Side chain replacements in a minibinder for a bacterial cupin

A tyrosine on one of the target's helices meets the binder in two ways, packing against hydrophobic side chains and hydrogen bonding to an aspartate. The target is a cupin domain-containing protein from the Terrabacteria group, and its partner is a two-helix minibinder of 63 residues. Every structure here is modeled, and every binding outcome is a prediction rather than a measurement.

Target sequence: MSIHLDDMPVEIDQGDLQTRYLELGGMSIRYVRVPAGADMAPLLKGLPDDRCPSPHWGIVLTGALNVVHGDGSTETATAGSVYYWPPGHTATTEEPAEFIEVGPVEEMRQFYQHVRAMFSTHEEYEERS

Starting binder: QSDYFDKEEIKYIDMYAFAMVMYKAILMKAKNEKDKEKRKEAHYDKLDKIKKEYNEYMKEKAQ

Predicted complex (target, then binder):
Amino acid sequence: MSIHLDDMPVEIDQGDLQTRYLELGGMSIRYVRVPAGADMAPLLKGLPDDRCPSPHWGIVLTGALNVVHGDGSTETATAGSVYYWPPGHTATTEEPAEFIEVGPVEEMRQFYQHVRAMFSTHEEYEERS
Amino acid sequence: QSDYFDKEEIKYIDMYAFAMVMYKAILMKAKNEKDKEKRKEAHYDKLDKIKKEYNEYMKEKAQ
Repeated sequence: MSIHLDDMPVEIDQGDLQTRYLELGGMSIRYVRVPAGADMAPLLKGLPDDRCPSPHWGIVLTGALNVVHGDGSTETATAGSVYYWPPGHTATTEEPAEFIEVGPVEEMRQFYQHVRAMFSTHEEYEERS
Repeated sequence: QSDYFDKEEIKYIDMYAFAMVMYKAILMKAKNEKDKEKRKEAHYDKLDKIKKEYNEYMKEKAQ
């Protein structure tokens, strides 16, 4: 089976942010468009070691993703990069970016449980302390 | 607990998650400190609205 990016079901479509999502063969496949300055770190608070629990495979379509790994190493995935990030990473953008992300559905459900629990906390951003 | 989430519940969870990811991006567009504070307030109001709508959906679902 194949599907054009433009035919992927829209999940979120709010201005500079768009996601498209489907599941194939037990893997989640997500297209993401984000503006400059997106930062995953606040979402990761409270997870084991405050890090993403899921491995991610993907490709950067436009822009770049700035990644910090669990061992403190860093990388920048630029447009055209095919990447694999083991569990324990974070990501930010400095410029607008588009990418396709692939990961196992099971780990995504655990992440959803975490985010749902965070609905009870409001002060998890840069102004903490 | 690995509960299955329905599609509507996932939408609220995703909206909240992406709103949190977008916080710094929204503040980077501020022209000055007054505008930055205004944007912070608007962002927290949006998060609160998403949370309230999710809680209302979950109450209706439980009935």

That tyrosine is Tyr112, and the binder surrounds it with Phe5, Ile10, Ile13 and Asp14. Further along the binder's first helix, Phe18 rests on the target's strands, while Ala17, Met20 and Val21 gather around target Leu43. Salt bridges flank these contacts, including one from binder Glu9 to target Arg116. Each round alters the current lead, the best design so far, and is judged against it.

Round 1 combines Phe5Gln, Met20Phe and Tyr54Phe, and computed binding goes down sharply. In the starting binder, loop residue Phe5 lies against target Tyr112, Gln113 and Arg116, Met20 against target Pro42, Leu43, Met118 and Tyr125, and Tyr54 against target Arg116 and Phe119. The variant cannot be placed reliably. Lost aromatic packing at position 5 or crowding at 20 could contribute, but the replacements cannot be judged separately.

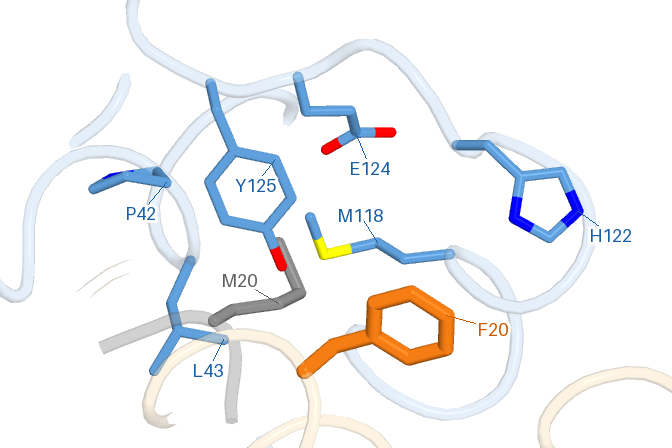
Met20Phe is laid onto the earlier pose near target Pro42, Leu43 and Met118, with the old side chain gray, the new one orange and target residues blue. In every panel, a dashed line is a polar contact in that particular model; a bond that most other predictions lack is treated as absent in the text.

Round 2 tries Ile13Trp, Lys46Val and Lys51Gly, for a large predicted loss. Binder Ile13 sits against target Tyr112, Val115 and Arg116, where tryptophan may be too bulky. On the second helix, Lys46 hydrogen bonds to target Gln14 and Lys51 to the backbone of target Phe119, bonds that neither replacement can supply. Without a dependable model of the variant, these remain possible causes.

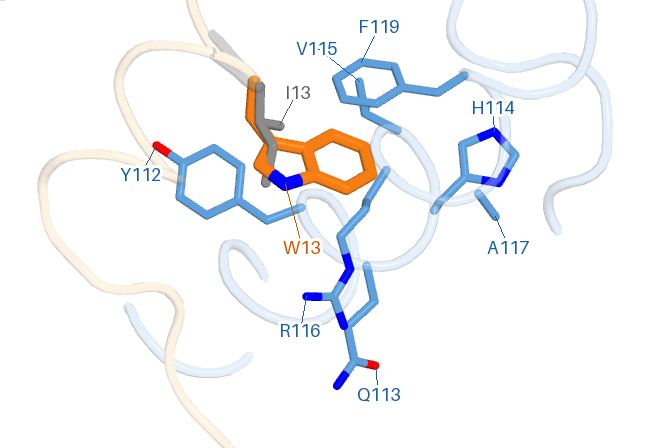
Ile13Trp is overlaid on the earlier pose beside target Tyr112, Val115 and Arg116.

Round 3, Lys40Ala alone, is strongly disfavored by the calculation. This second-helix lysine only grazes target Glu127, and the variant's position on the target is uncertain. A positive charge near an acid disappears, but so faint a contact does not explain so large an effect.

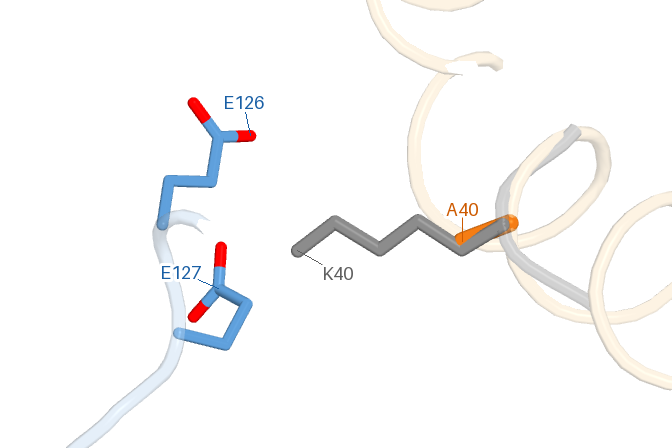
Lys40Ala is set on the earlier pose near target Glu126 and Glu127.

Round 4 brings Ile26Glu and a large predicted gain. On the first helix, Ile26 has no lasting contact with the target, whereas the glutamate lies near target Asp16, a like charge. Binder Ile13 also loses touch with target Arg116, as do binder Met20 and Tyr23 with target Tyr125. These contacts do not account for the gain. The variant becomes the current lead, and Glu26 is carried forward.

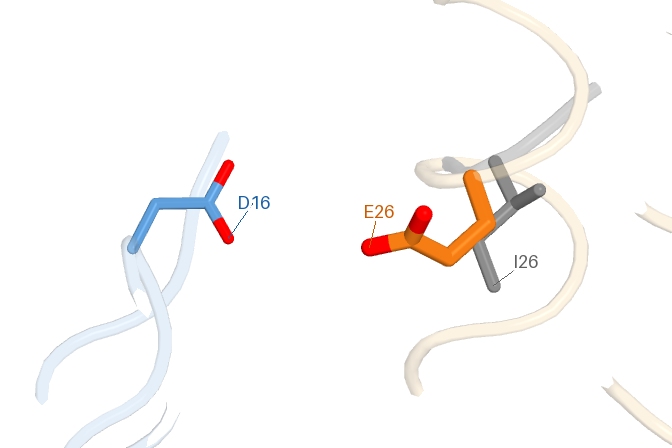
Ile26Glu is shown beside target Asp16.

In round 5, Glu9Arg is predicted to weaken binding. The binder's glutamate forms a salt bridge with target Arg116. The new arginine still lies against that residue, but now two positive charges sit together. Turning attraction into repulsion probably outweighs the packing gained nearby, such as that of binder Phe5 on target Arg109.

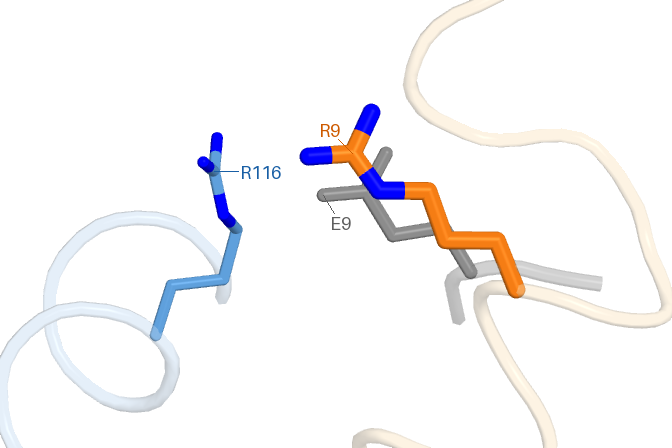
Glu9Arg appears next to target Arg116.

Round 6 makes Tyr4Arg, which is predicted to be tolerated, with little change either way. The tyrosine, in the binder's opening loop, merely brushes target Arg116, and the arginine finds no consistent partner. There seems to be little to lose here in this pose, and the current lead keeps its tyrosine.

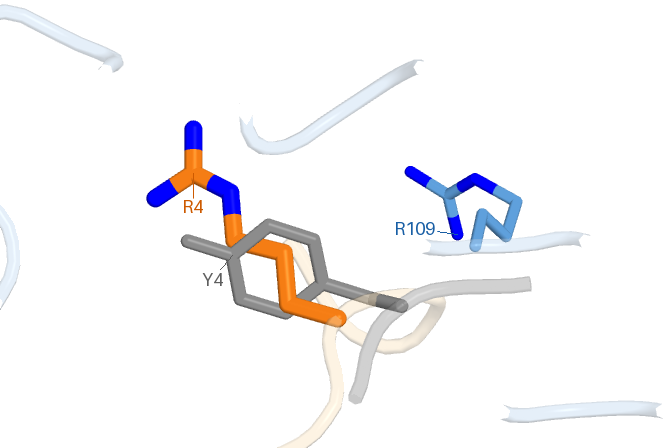
Tyr4Arg is drawn with target Arg109.

With Tyr12Ile in round 7, computed binding stays about level. Binder Tyr12 makes only glancing contact with target Phe119, and isoleucine holds no steady contact, suggesting a peripheral position on the first helix. The bridge from binder Glu9 to target Arg116 also drops out of this model, so it may not be indispensable. The replacement is not kept.

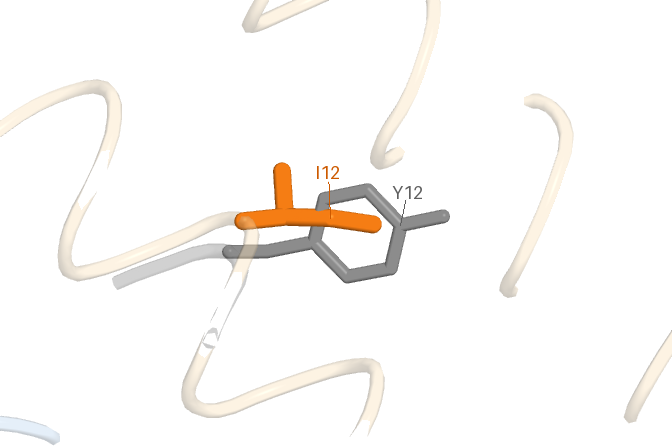
Tyr12Ile is shown with no target residue close enough to draw.

Round 8 joins Glu9Asp, Tyr16Arg and Phe18Val, and the set is predicted to be very damaging. Aspartate preserves the bridge to target Arg116. Arginine at 16 retains the tyrosine's contact with target Phe119 but gives up Val115 and Met118. Valine at 18 still touches target Ile12 and Leu17, yet no longer reaches Thr19, Arg30 or Val32. Binder Asp14 also loses a salt bridge to target Arg30. Thinner packing at the two aromatic positions is a plausible cause, though neither is isolated here.

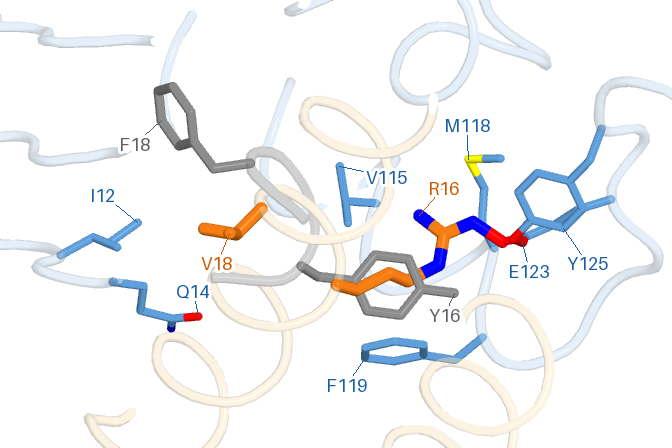
Tyr16Arg and Phe18Val are shown with target Ile12, Val115, Met118 and Phe119.

Round 9 tests Tyr16Gln, Asp45Gly and Lys51Met, and computed binding falls steeply. In the current lead, Tyr16 covers target Val115, Met118 and Phe119, while Lys51 touches target Phe119 and hydrogen bonds to the backbone of target Thr121. Binder Asp45 has no regular partner, although glycine could loosen its helix. No trustworthy pose emerges to distinguish among these effects.

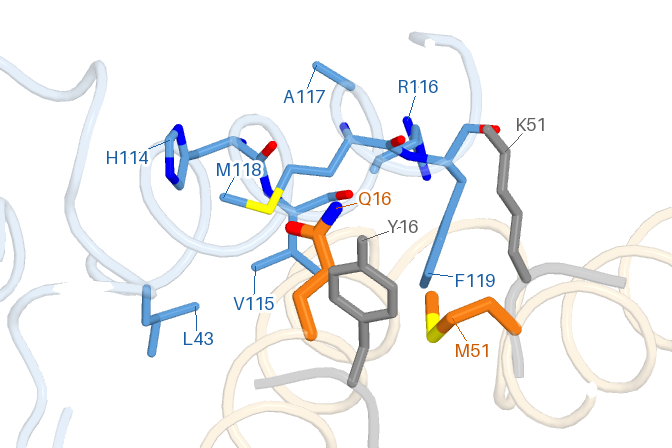
Lys51Met and Tyr16Gln are placed on the earlier pose by target Val115, Met118 and Phe119.

Round 10 introduces Phe5Ile, Met20Leu and Lys36Leu, leaving predicted binding essentially unchanged. Isoleucine at 5 holds on to target Tyr112 and Arg116 but not Gln113, and leucine at 20 keeps target Pro42 and Leu43 but not Met118. Position 36 stays out of the interface. The hydrophobic substitutes seem adequate, but the current lead stands.

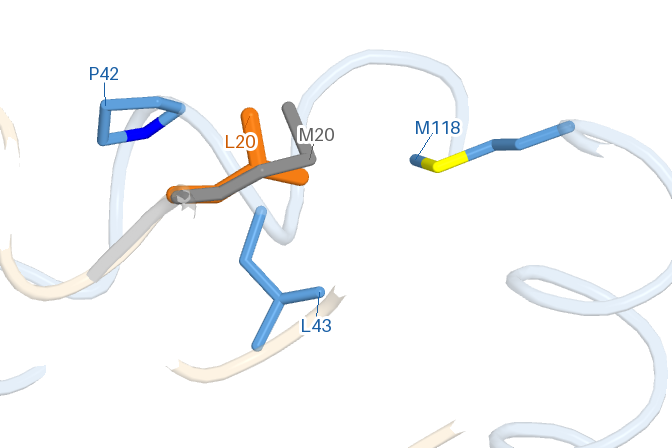
Met20Leu faces target Pro42, Leu43 and Met118.

Round 11 groups Ile13Leu, Met20Leu and Tyr23Lys, which together are predicted to strengthen binding. Leucine at 13 keeps the isoleucine's contacts with target Tyr112 and Val115 and adds Arg116 and Phe119. Leucine at 20 matches the methionine's contacts, and lysine at 23 just reaches target Glu127, where tyrosine had no steady partner.

The binder's opening loop shifts too: Ser2 hydrogen bonds to target Glu23, Tyr4 settles against target Glu23 and Val105, and Phe5 leaves target Gln113 and Arg116. Broader packing at 13 or the rearranged loop might explain the gain, but the credit belongs to the set. All three replacements pass into the current lead.

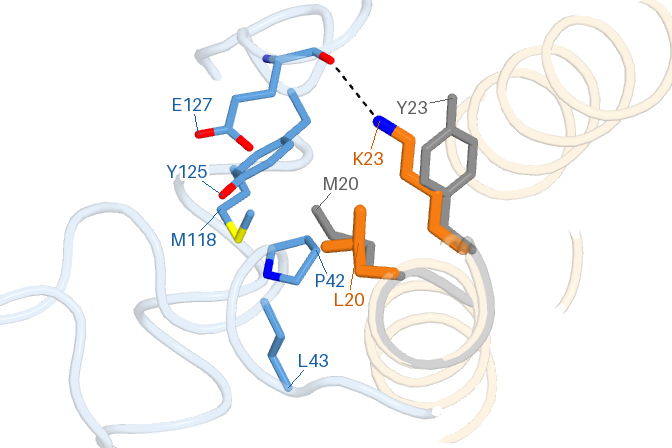
Met20Leu and Tyr23Lys are drawn with target Pro42, Leu43, Met118, Tyr125 and Glu127.

Glu9Tyr, in round 12, gives a predicted loss. The salt bridge to target Arg116 becomes a hydrogen bond, and the binder's loop loses contacts through Ser2 and Tyr4. Read alongside Glu9Arg, this suggests that an acid suits the target's arginine better than a neutral or positive side chain does.

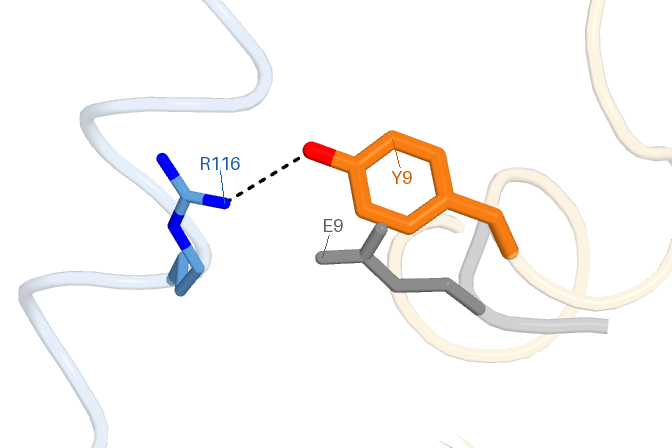
Glu9Tyr is shown alongside target Arg116.

Round 13 applies Gln1Ile, Asp14Leu and Tyr44Glu, a combination heavily disfavored by the calculation. Binder Gln1 has no settled contact. Asp14, though close to the like charge of target Glu11, bridges to target Arg30 and hydrogen bonds to target Tyr112, and leucine can do neither. Binder Tyr44 leans on target Arg128 and bonds to the backbone there and at Glu127. Losing either set of interactions could matter, but the variant has no reliable pose to inspect.

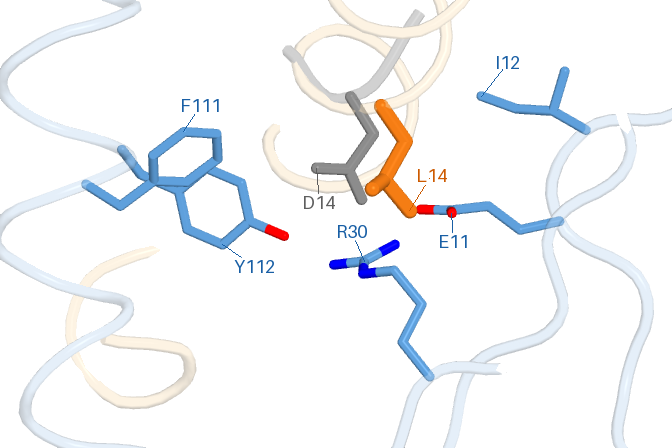
Asp14Leu is superimposed on the earlier pose among target Glu11, Arg30 and Tyr112.

In round 14, Ala17Leu sends computed binding down. The binder's alanine fits against target Leu43 and Phe111. Leucine keeps both and adds target Val115, but binder Tyr16 loses that same valine, and hydrogen bonds from the opening loop disappear. The larger side chain may nudge the helix out of place, making its extra contact a poor trade.

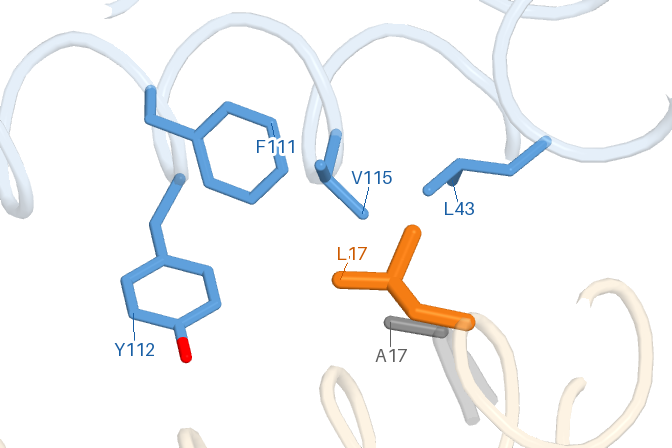
Ala17Leu sits among target Leu43, Phe111, Tyr112 and Val115.

Round 15 makes Phe18Tyr, which is predicted to be damaging. The binder's phenylalanine spans target Ile12, Leu17, Thr19, Arg30 and Val32, while tyrosine loses Arg30 and Val32. Contacts from binder Ser2 and Tyr4 go as well. A hydroxyl is costly to bury without a hydrogen bond partner, and it may shift the ring on this largely hydrophobic patch.

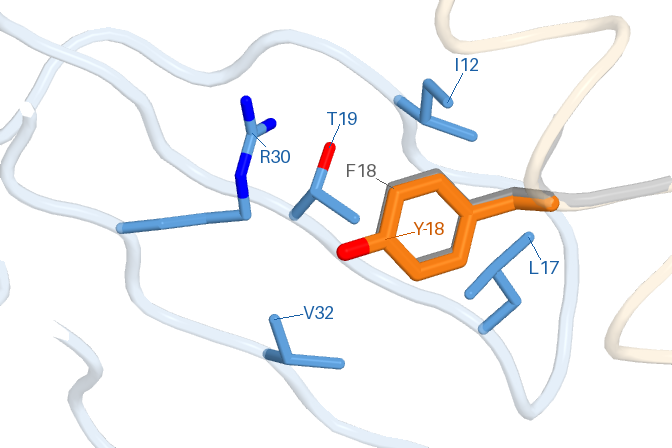
Phe18Tyr is shown against target Ile12, Leu17, Thr19, Arg30 and Val32.

Round 16 combines Tyr16Gln, Glu26His and Tyr44Glu, with a large predicted loss. The binder gives up a ring against target Val115 and Phe119, the glutamate near target Asp16, and another ring against target Arg128. The modeled complex is too uncertain to show new contacts. Tyr16Gln and Tyr44Glu each appear in an earlier disfavored set, but neither is tested alone.

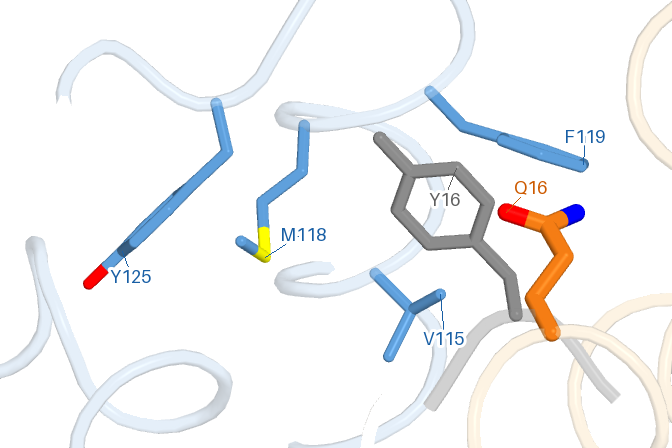
Tyr16Gln is laid over the earlier pose near target Val115, Met118 and Phe119.

The best design overall comes from round 11 and carries Ile13Leu, Met20Leu, Tyr23Lys and Ile26Glu. Its predicted binding is far better than that of the start, and its interface is modeled with confidence.

Final binder: QSDYFDKEEIKYLDMYAFALVMKKAELMKAKNEKDKEKRKEAHYDKLDKIKKEYNEYMKEKAQ

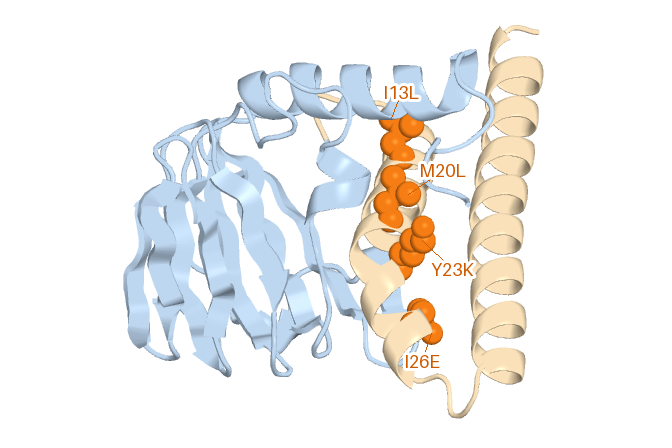
The whole final complex shows the target in pale blue and the binder in pale orange, with side chains that differ from the start as orange spheres.

For this target, the predictions favor a binder helix with a closely fitted hydrophobic face. Single replacements support phenylalanine over tyrosine at 18, against the target's strands, and alanine over leucine at 17, beside target Leu43. Combined replacements suggest, less firmly, an aromatic ring at 16 and medium-sized aliphatic side chains at 13 and 20, along with a hydrophobic residue at 5 next to target Tyr112.

Around that face, the predictions favor binder Glu9 opposite target Arg116, and glutamate over isoleucine at 26, for reasons the contacts leave open. Binder Asp14, linking target Arg30 and Tyr112, and binder Tyr44, beside target Arg128, look worth keeping, as does binder Lys40 despite its slight contact. Positions 4, 12 and 36 tolerate the replacements tried. The changes to avoid are a positive or neutral residue at 9, added bulk at 17, a hydroxyl at 18, and combinations that strip several aromatic or polar contacts at once.